One lysine stands out on the surface of the target, N-alpha-acetyltransferase 38, the NatC auxiliary subunit from Saccharomycetaceae. Both chains of the starting antibody Fv converge on it, meeting it with a salt bridge, a hydrogen bond and nonpolar contacts. All structures and binding outcomes described here come from prediction rather than measurement.

Target sequence: MDILKLSDFIGNTLIVSLTEDRILVGSLVAVDAQMNLLLDHVEERMGSSSRMMGLVSVPRRSVKTIMIDKPVLQELTANKVELMANIV

Starting design: VH: EVQLVESGGGLVQPGGSLRLSCAASGFLVFVFTSHWVRQAPGKGLEWVASIYQYSGRTSYADSVKGRFTISADTSKNTAYLQMNSLRAEDTAVYYCARSFVALDLEGGVVDSIKYWGQGTLVTVSS VL: DIQMTQSPSSLSASVGDRVTITCRASQSIYSVLAWYQQKPGKAPKLLIYSASNLESGVPSRFSGSRSGTDFTLTISSLQPEDFATYYCQQNFLLYDPYTFGQGTKVEIK

The predicted pose of the binder on its target:
């Protein structure tokens, strides 16, 4: 979507695919200028196993793919479009 | 190799019911949307229903609301379409399909229906 | 609801021709539009996503563009395997239902 940026997803769950089939599921807390992610309430999944990791800093270079559930994207896009329509 | 296989189509009388299945294999991610898209003979594509796998939220075309139910069983990597109160106008090839939403680091969004099954025919006729 | 108006509904062309198919959205969908190819008896195949991005494995003779609410699929030099029906599809995310254009059948002249 050409109207959202990564910081618009703060407060929402992201699914972050890393190298070697590692997947982190967590809430986005912060994005820094180098696009490093800070995720909270993180569940790490590797194949059929998982563990809870709490607060995790994810370096930009480790990220293969960032995924999101579509209803969350729909809500964020709608809010952004409404906000943009009301800016003077 | 990513694969979607539909089953459960057939001939049914008006007012009847059918349950379609879509078995998936070769997918490594669990955050995706499953879709049913139908095509009446000689007609175009019509979206029917979607289930957002992670949240479980569902969405339906107006033409099927209250009659069709989409569901999924994550342990079997299978989506279903329960079709009730079938009508002649429901006659179509039913495709299952999958999409997922990916973000790039610049905030761009990729969301397209890339994966399609080969379809299963549903005929609603007296 | 968003209406997708696709034109033409059919066309006849020769191998080597340049072919242009258009879709118009009834309101802004930004670049959230896909193009699909479907051959008889087969499932649709994704060609273009996000209005202009070529899907992996799709020949470079296919291209997509956007001007406002008007979207164009172009085949620069039609090949025998390109005779099919083409659909645009919006999934602007905000609004259900997802909407396909009515299709454009490309036939051999």
């Amino acid at each position: 979507m050409d109207i959202l940026k990564l910081s618009d997803f703060i407060g929402n769950t992201l699914i972050v695919s890393l190298t070697e089939d590692r997947i982190l599921v967590g809430s986005l807390v912060a994005v820094d200028a180098q696009m490093n992610l800070l995720l909270d309430h993180v569940e790490e999944r590797m194949g059929s196993s998982s563990r809870m990791m709490g607060l995790v800093s994810v370096p930009r270079r480790s990220v293969k793919t960032i995924m999101i559930d579509k209803p969350v994207l729909q809500e964020l896009t709608a809010n952004k479009v409404e906000l943009m329509a009301n800016i003077v | 190799e990513v694969q979607l296989v539909e089953s459960g189509g057939g001939l049914v009388q008006p007012g009847g019911s059918l349950r379609l299945s879509c078995a998936a294999s070769g997918f490594l991610v669990f955050v995706f949307t499953s879709h049913w898209v139908r095509q009446a003979p000689g007609k175009g594509l019509e979206w029917v229903a979607s289930i957002y796998q992670y949240s479980g939220r569902t969405s339906y075309a107006d033409s099927v609301k209250g009659r069709f139910t989409i569901s999924a069983d994550t342990s079997k990597n299978t989506a279903y379409l329960q079709m009730n109160s079938l009508r002649a106008e429901d006659t179509a090839v039913y495709y299952c399909a999958r999409s997922f939403v990916a973000l790039d680091l610049e905030g761009g969004v990729v969301d397209s229906i890339k994966y399609w099954g080969q379809g299963t025919l549903v005929t609603v006729s007296s | 609801d968003i209406q997708m108006t696709q034109s033409p509904s059919s066309l006849s062309a020769s191998v080597g021709d340049r072919v242009t198919i258009t879709c118009r959205a009834s309101q802004s969908i930004y670049s959230v539009l896909a193009w699909y190819q479907q051959k008889p008896g087969k499932a649709p195949k994704l060609l273009i996503y996000s209005a202009s991005n070529l899907e992996s494995g799709v020949p470079s003779r296919f291209s997509g563009s956007r001007s406002g609410t008007d979207f164009t699929l172009t085949i620069s030099s039609l090949q025998p395997e390109d005779f099919a029906t083409y659909y645009c599809q919006q999934n602007f995310l905000l609004y259900d239902p997802y909407t396909f254009g009515q299709g454009t059948k490309v036939e051999i002249k």

Numbering runs sequentially along each chain; binder residues are marked VH or VL. The lysine is target Lys70, paired with VH Asp111 and VL Tyr98. Beside it, CDR-H3 makes backbone hydrogen bonds to the target strand carrying Ile66 and Ile68. Each variant is built on the running best and compared with it.

The first variant changes VH threonine 33 to tryptophan and VH alanine 102 to serine, and is predicted to bind worse. The tryptophan presses against target Lys70, which threonine only grazed, while the serine, like alanine, merely skims the strand. VH Tyr52 loses Lys70, suggesting that the large ring displaces a neighbor, though the two effects cannot be separated. Neither change is kept.

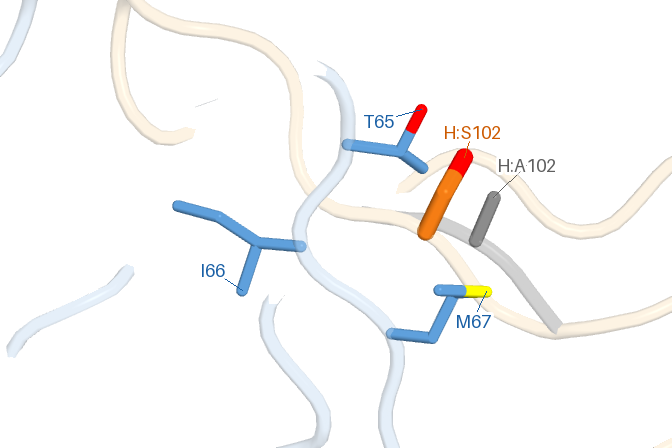
VH alanine 102 to serine beside target Thr65, Ile66 and Met67, with the old side chain gray, the new one orange and the target blue. These views use one predicted model apiece and draw its polar contacts as dashes; a bond that most other predictions lack is treated as absent in the text.

With VH leucine 105 to phenylalanine, predicted binding is improved. Leucine at this CDR-H3 position rested against target Arg60 alone. The ring keeps that contact and also reaches Leu6, Met35, Val63 and Ile66, so it probably covers a hydrophobic patch that leucine left underused. This becomes the running best.

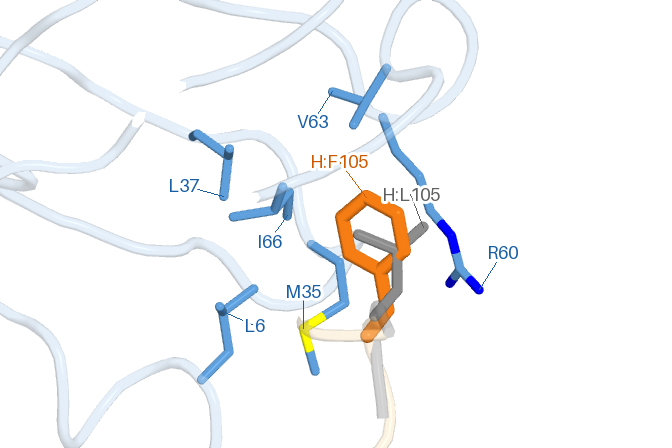
VH leucine 105 to phenylalanine among target Leu6, Met35, Arg60, Val63 and Ile66.

Changing VH valine 29 to aspartate, in CDR-H1, is predicted to be neutral. Valine lay against target Met67, whereas aspartate only brushes Ile23. Trading a nonpolar contact for a charge at no apparent cost suggests a peripheral position. Valine stays.

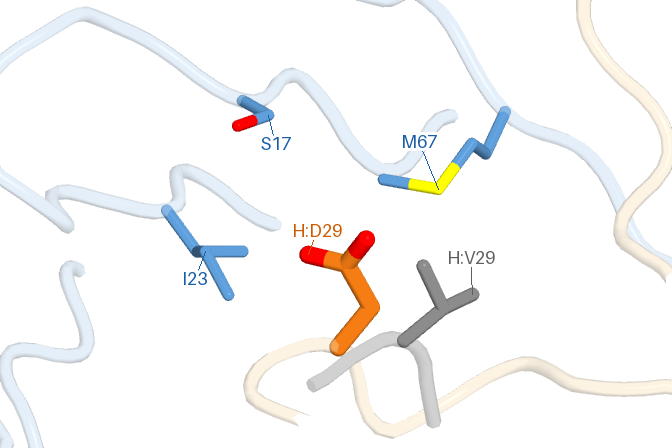
VH valine 29 to aspartate near target Ile23 and Met67.

VH valine 101 to proline is predicted to bind far worse. Valine fits against target Ile68, Lys70 and Leu73 while its backbone hydrogen bonds to Ile68. Proline keeps that bond but retains side-chain contact only with Lys70, and VH Ser55 loses its backbone bond to Asp69. The constrained ring likely fits this hydrophobic spot poorly, and it is discarded.

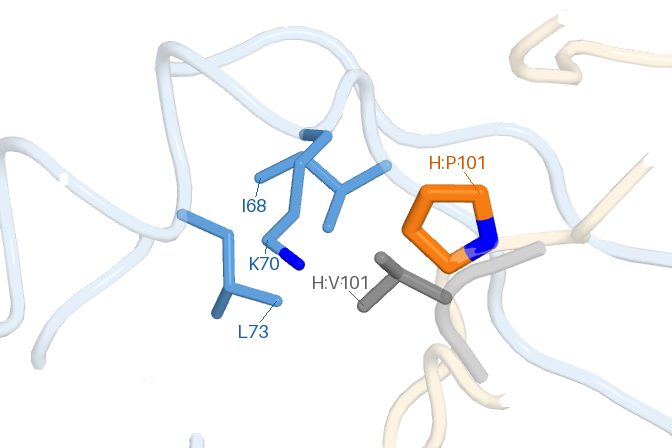
VH valine 101 to proline beside target Ile68, Lys70 and Leu73.

For VH leucine 103 to isoleucine, predicted binding is unchanged. Both isomers touch target Phe9 and Ile66 and form a backbone hydrogen bond with Ile66. Isoleucine gives up Ile68 and VH Val101 loses Leu73, while VL Leu93 gains a backbone bond to Gln74. A branched side chain of equal size seems an adequate substitute, but leucine remains.

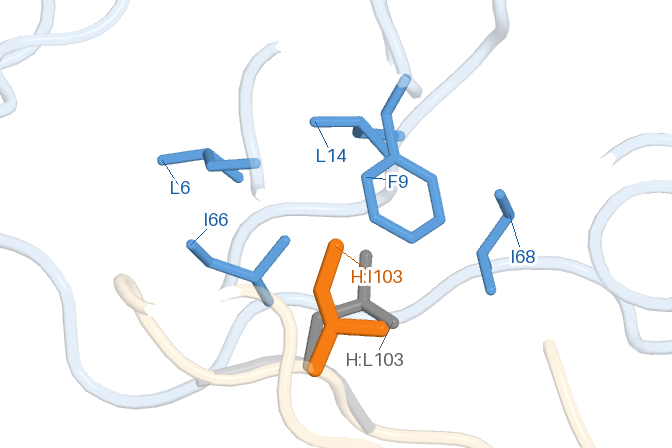
VH leucine 103 to isoleucine near target Phe9, Ile66 and Ile68.

Combining VH tyrosine 52 to histidine with VH valine 109 to alanine gives a variant that is superior by the score. Histidine preserves the CDR-H2 contacts with target Lys70 and Pro71. Alanine still touches Leu73 and replaces valine's nonpolar contact with Met1 by a backbone hydrogen bond, although VH Ser55 loses its backbone bond to Asp69. Smaller side chains may let the loops settle more comfortably, but neither change can be credited alone. Both are carried forward.

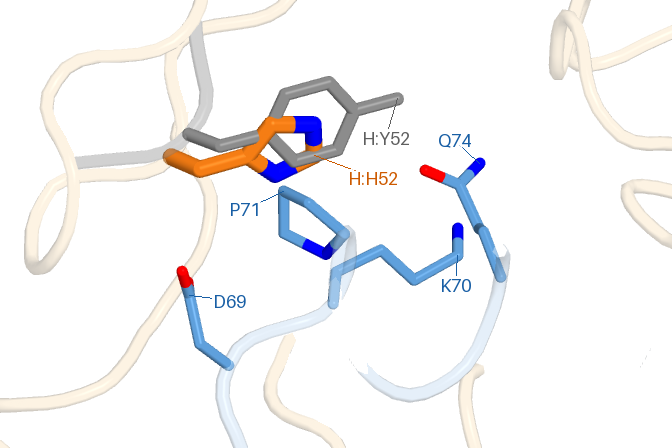
VH tyrosine 52 to histidine near target Lys70 and Pro71.

VH valine 101 to tryptophan is predicted to be strongly deleterious. Tryptophan reaches the same target residues, Ile68, Lys70 and Leu73, but the backbone hydrogen bond to Ile68 disappears and VH Asp111 sits less closely against Lys70. The bulky ring probably pushes the loop off the strand. Valine is retained.

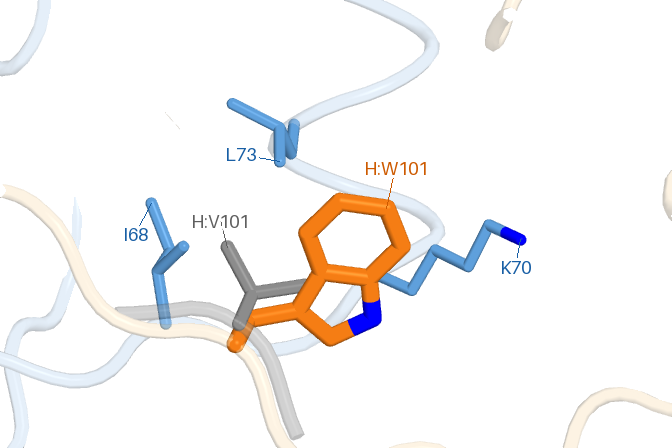
VH valine 101 to tryptophan beside target Ile68, Lys70 and Leu73.

When the change is VH glycine 108 to tryptophan, predicted binding is reduced. Glycine hardly meets the target's N-terminus, and tryptophan likewise only grazes Met1 and Asp2. The ring finds nowhere to bury itself, and CDR-H3 may miss glycine's conformational freedom. The running best stands.

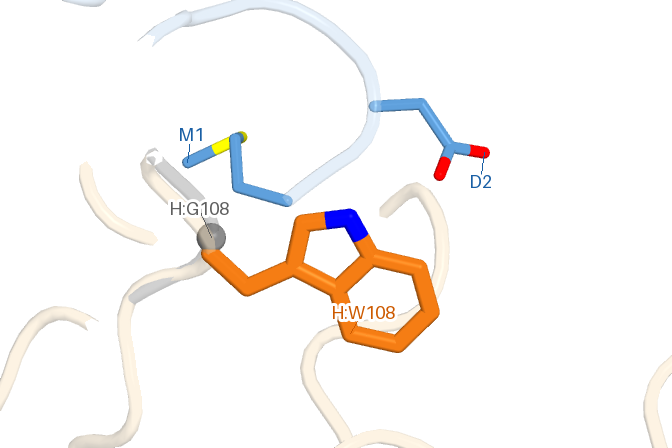
VH glycine 108 to tryptophan near target Met1 and Asp2.

Together, VH valine 101 to tryptophan and VH leucine 103 to serine are predicted to bind much worse. Tryptophan again lacks the backbone bond to target Ile68 and now extends toward Phe9 and Met67. Serine keeps the backbone bond to Ile66 but sheds leucine's hydrophobic contacts. A smaller neighbor thus fails to rescue tryptophan, whose large penalty alone leaves serine's share unclear. The pair is dropped.

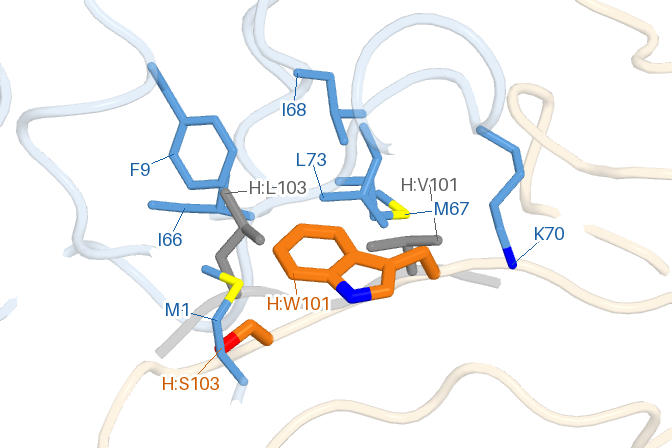
VH valine 101 to tryptophan and VH leucine 103 to serine near target Phe9, Ile66, Ile68 and Leu73.

VH alanine 102 to leucine is predicted to be beneficial. Alanine only skimmed target Thr65 and Ile66, whereas leucine lies against Met67, taking over a contact from VH Phe100. Side chains alternate direction along an extended backbone, so this position can serve a different surface from its neighbors, and leucine plausibly supplies the nonpolar reach that methionine suits. It joins the running best.

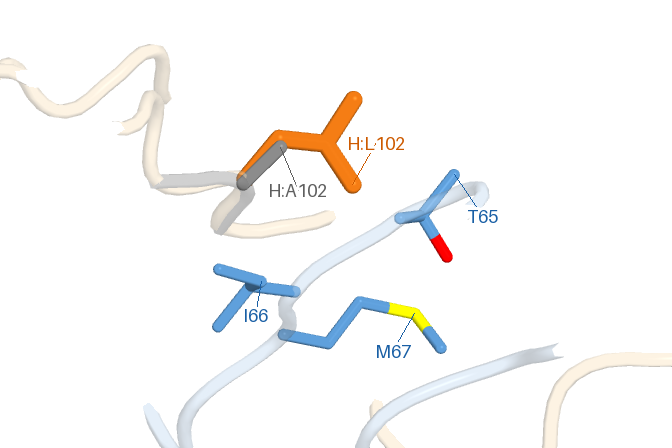
VH alanine 102 to leucine beside target Thr65, Ile66 and Met67.

In CDR-L3, VL phenylalanine 92 to leucine leaves predicted binding unchanged. The ring leaned on Thr77 in a target helix, while leucine makes no lasting contact. That interaction appears to contribute little, and the change is not adopted.

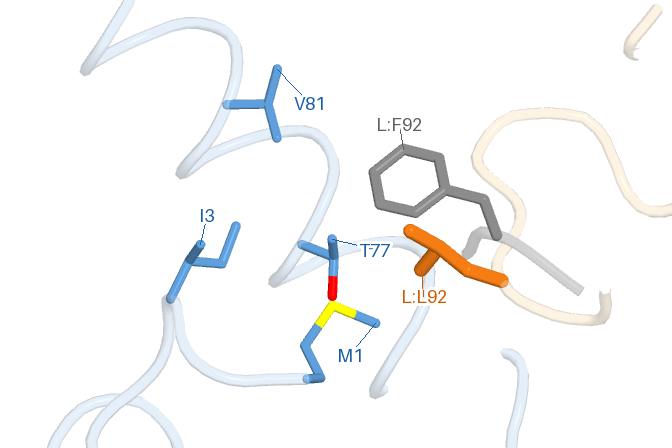
VL phenylalanine 92 to leucine near target Thr77 and Val81.

VL leucine 94 to proline is predicted to be neutral. Leucine brushed target Thr77 and Ala78, and proline sits more firmly against Gln74 and Ala78. Closer contact with this helix brings no evident gain, so leucine stays.

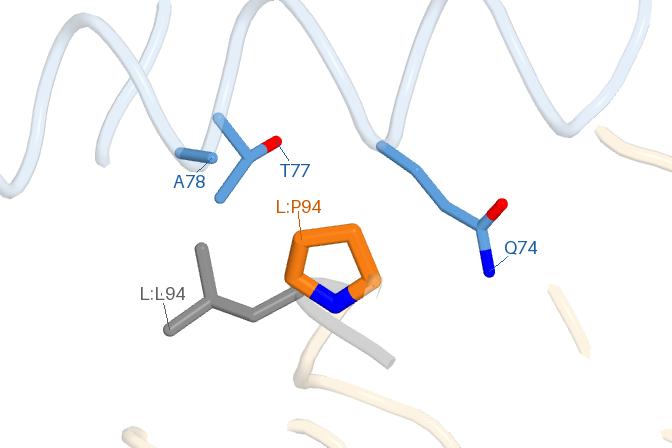
VL leucine 94 to proline beside target Gln74, Thr77 and Ala78.

With VH leucine 103 to methionine, predicted binding is sharply reduced. Methionine holds target Phe9, Ile66 and the backbone hydrogen bond, losing Ile68. Isoleucine lost the same contact without penalty, so the contacts do not explain this result. A flexible, unbranched chain may simply fit less snugly. Leucine is kept.

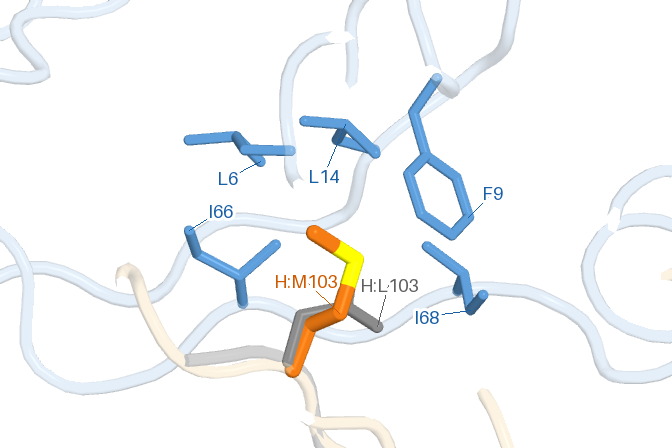
VH leucine 103 to methionine near target Phe9, Ile66 and Ile68.

The pairing of VL phenylalanine 92 to arginine and VL tyrosine 98 to leucine is about level by the score. Arginine leaves target Thr77 and only grazes Lys70, while leucine forfeits tyrosine's hydrogen bond to Lys70. That bond seems dispensable, at least in this combination. Neither change is taken up.

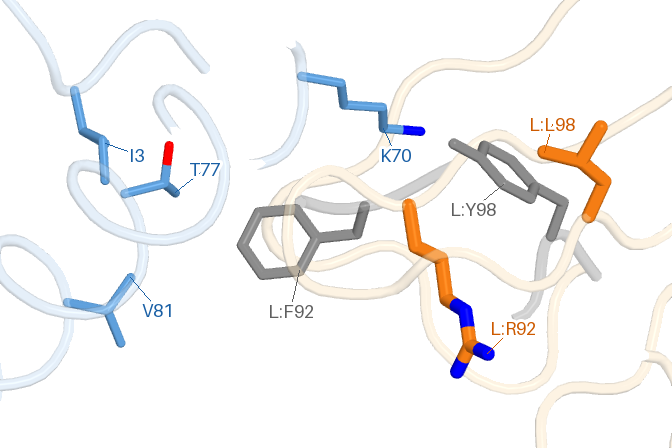
VL phenylalanine 92 to arginine and VL tyrosine 98 to leucine near target Lys70 and Thr77.

VH leucine 103 to phenylalanine is predicted to bind worse. The ring keeps target Phe9 and Ile66, backbone bond included, and trades Ile68 for Lys5 and Leu6. Alongside isoleucine and methionine, this suggests that the site selects for a compact, branched shape rather than hydrophobicity alone. Leucine again remains.

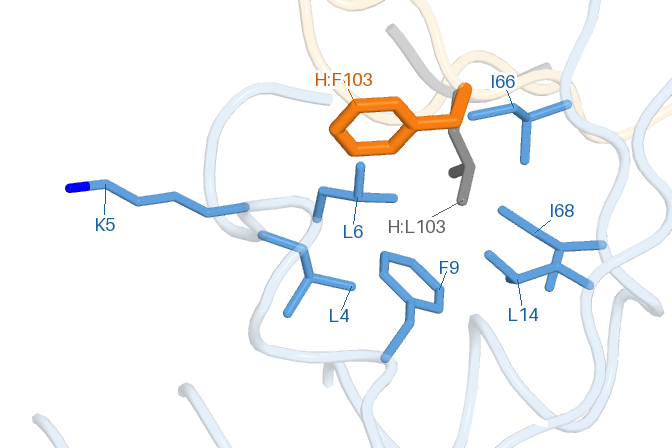
VH leucine 103 to phenylalanine among target Lys5, Leu6, Phe9 and Ile66.

VH valine 31 to leucine, in CDR-H1, is inferior by the score. Valine touches target Ile15 and Asp69. Leucine adds Leu14, Met67 and Ile68, but VH Ser55 loses its hydrogen bond to Asp69. The longer side chain may crowd that polar pairing, and valine is retained.

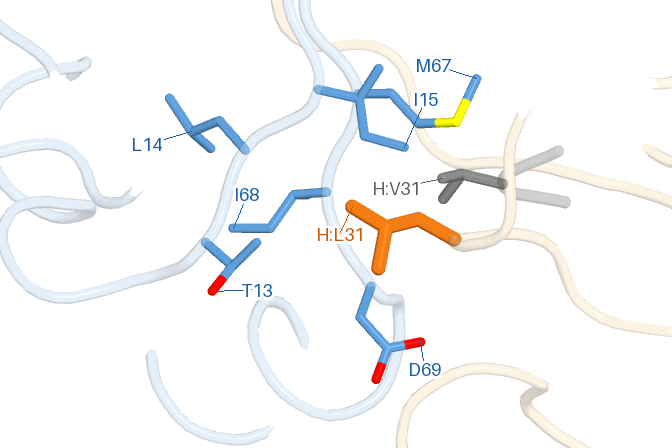
VH valine 31 to leucine near target Ile15, Met67, Ile68 and Asp69.

Changing VH histidine 52 to aspartate leaves predicted binding about the same. Aspartate keeps target Pro71 but loses Lys70, forming no salt bridge despite its complementary charge, while VH Arg57 gains a hydrogen bond to Gln74. The loss and gain may offset each other. Histidine stays.

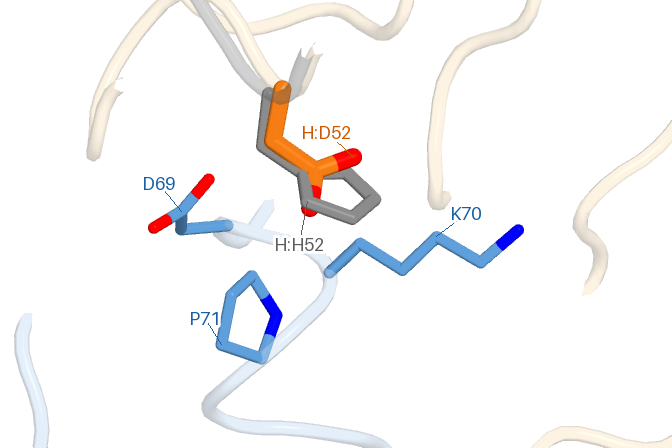
VH histidine 52 to aspartate near target Asp69, Lys70 and Pro71.

The overall best design carries four changes, all in VH: tyrosine 52 to histidine, alanine 102 to leucine, leucine 105 to phenylalanine and valine 109 to alanine. It is predicted to bind far better than the starting design, with a confidently modelled interface.

Final design: VH: EVQLVESGGGLVQPGGSLRLSCAASGFLVFVFTSHWVRQAPGKGLEWVASIHQYSGRTSYADSVKGRFTISADTSKNTAYLQMNSLRAEDTAVYYCARSFVLLDFEGGAVDSIKYWGQGTLVTVSS VL: DIQMTQSPSSLSASVGDRVTITCRASQSIYSVLAWYQQKPGKAPKLLIYSASNLESGVPSRFSGSRSGTDFTLTISSLQPEDFATYYCQQNFLLYDPYTFGQGTKVEIK

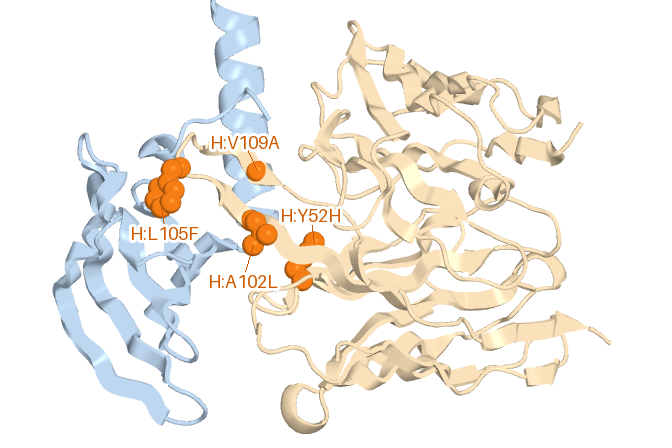
The final complex, with the target pale blue, the binder pale orange and side chains that differ from the start as orange spheres.

For this target, the predictions favor a CDR-H3 that pairs its backbone with Ile66 and Ile68 and presents closely fitted hydrophobic side chains. They favor valine at VH 101 against target Ile68, Lys70 and Leu73, leucine at VH 102 over Met67, and leucine or isoleucine at VH 103 against Phe9 and Ile66. VH 105 has room for phenylalanine among Met35, Arg60, Val63 and Ile66. Histidine at VH 52 and alanine at VH 109 are favored as a pair. The salt bridge from VH Asp111 to target Lys70 persists, though its worth is untested, while VH 29 and the CDR-L3 positions tried appear tolerant.

The predictions argue against proline or tryptophan at VH 101, methionine or phenylalanine at VH 103, leucine at VH 31, tryptophan at VH 108, and the combination of tryptophan at VH 33 with serine at VH 102. Extra bulk is favored where it meets available hydrophobic surface and leaves the neighboring hydrogen bonds intact.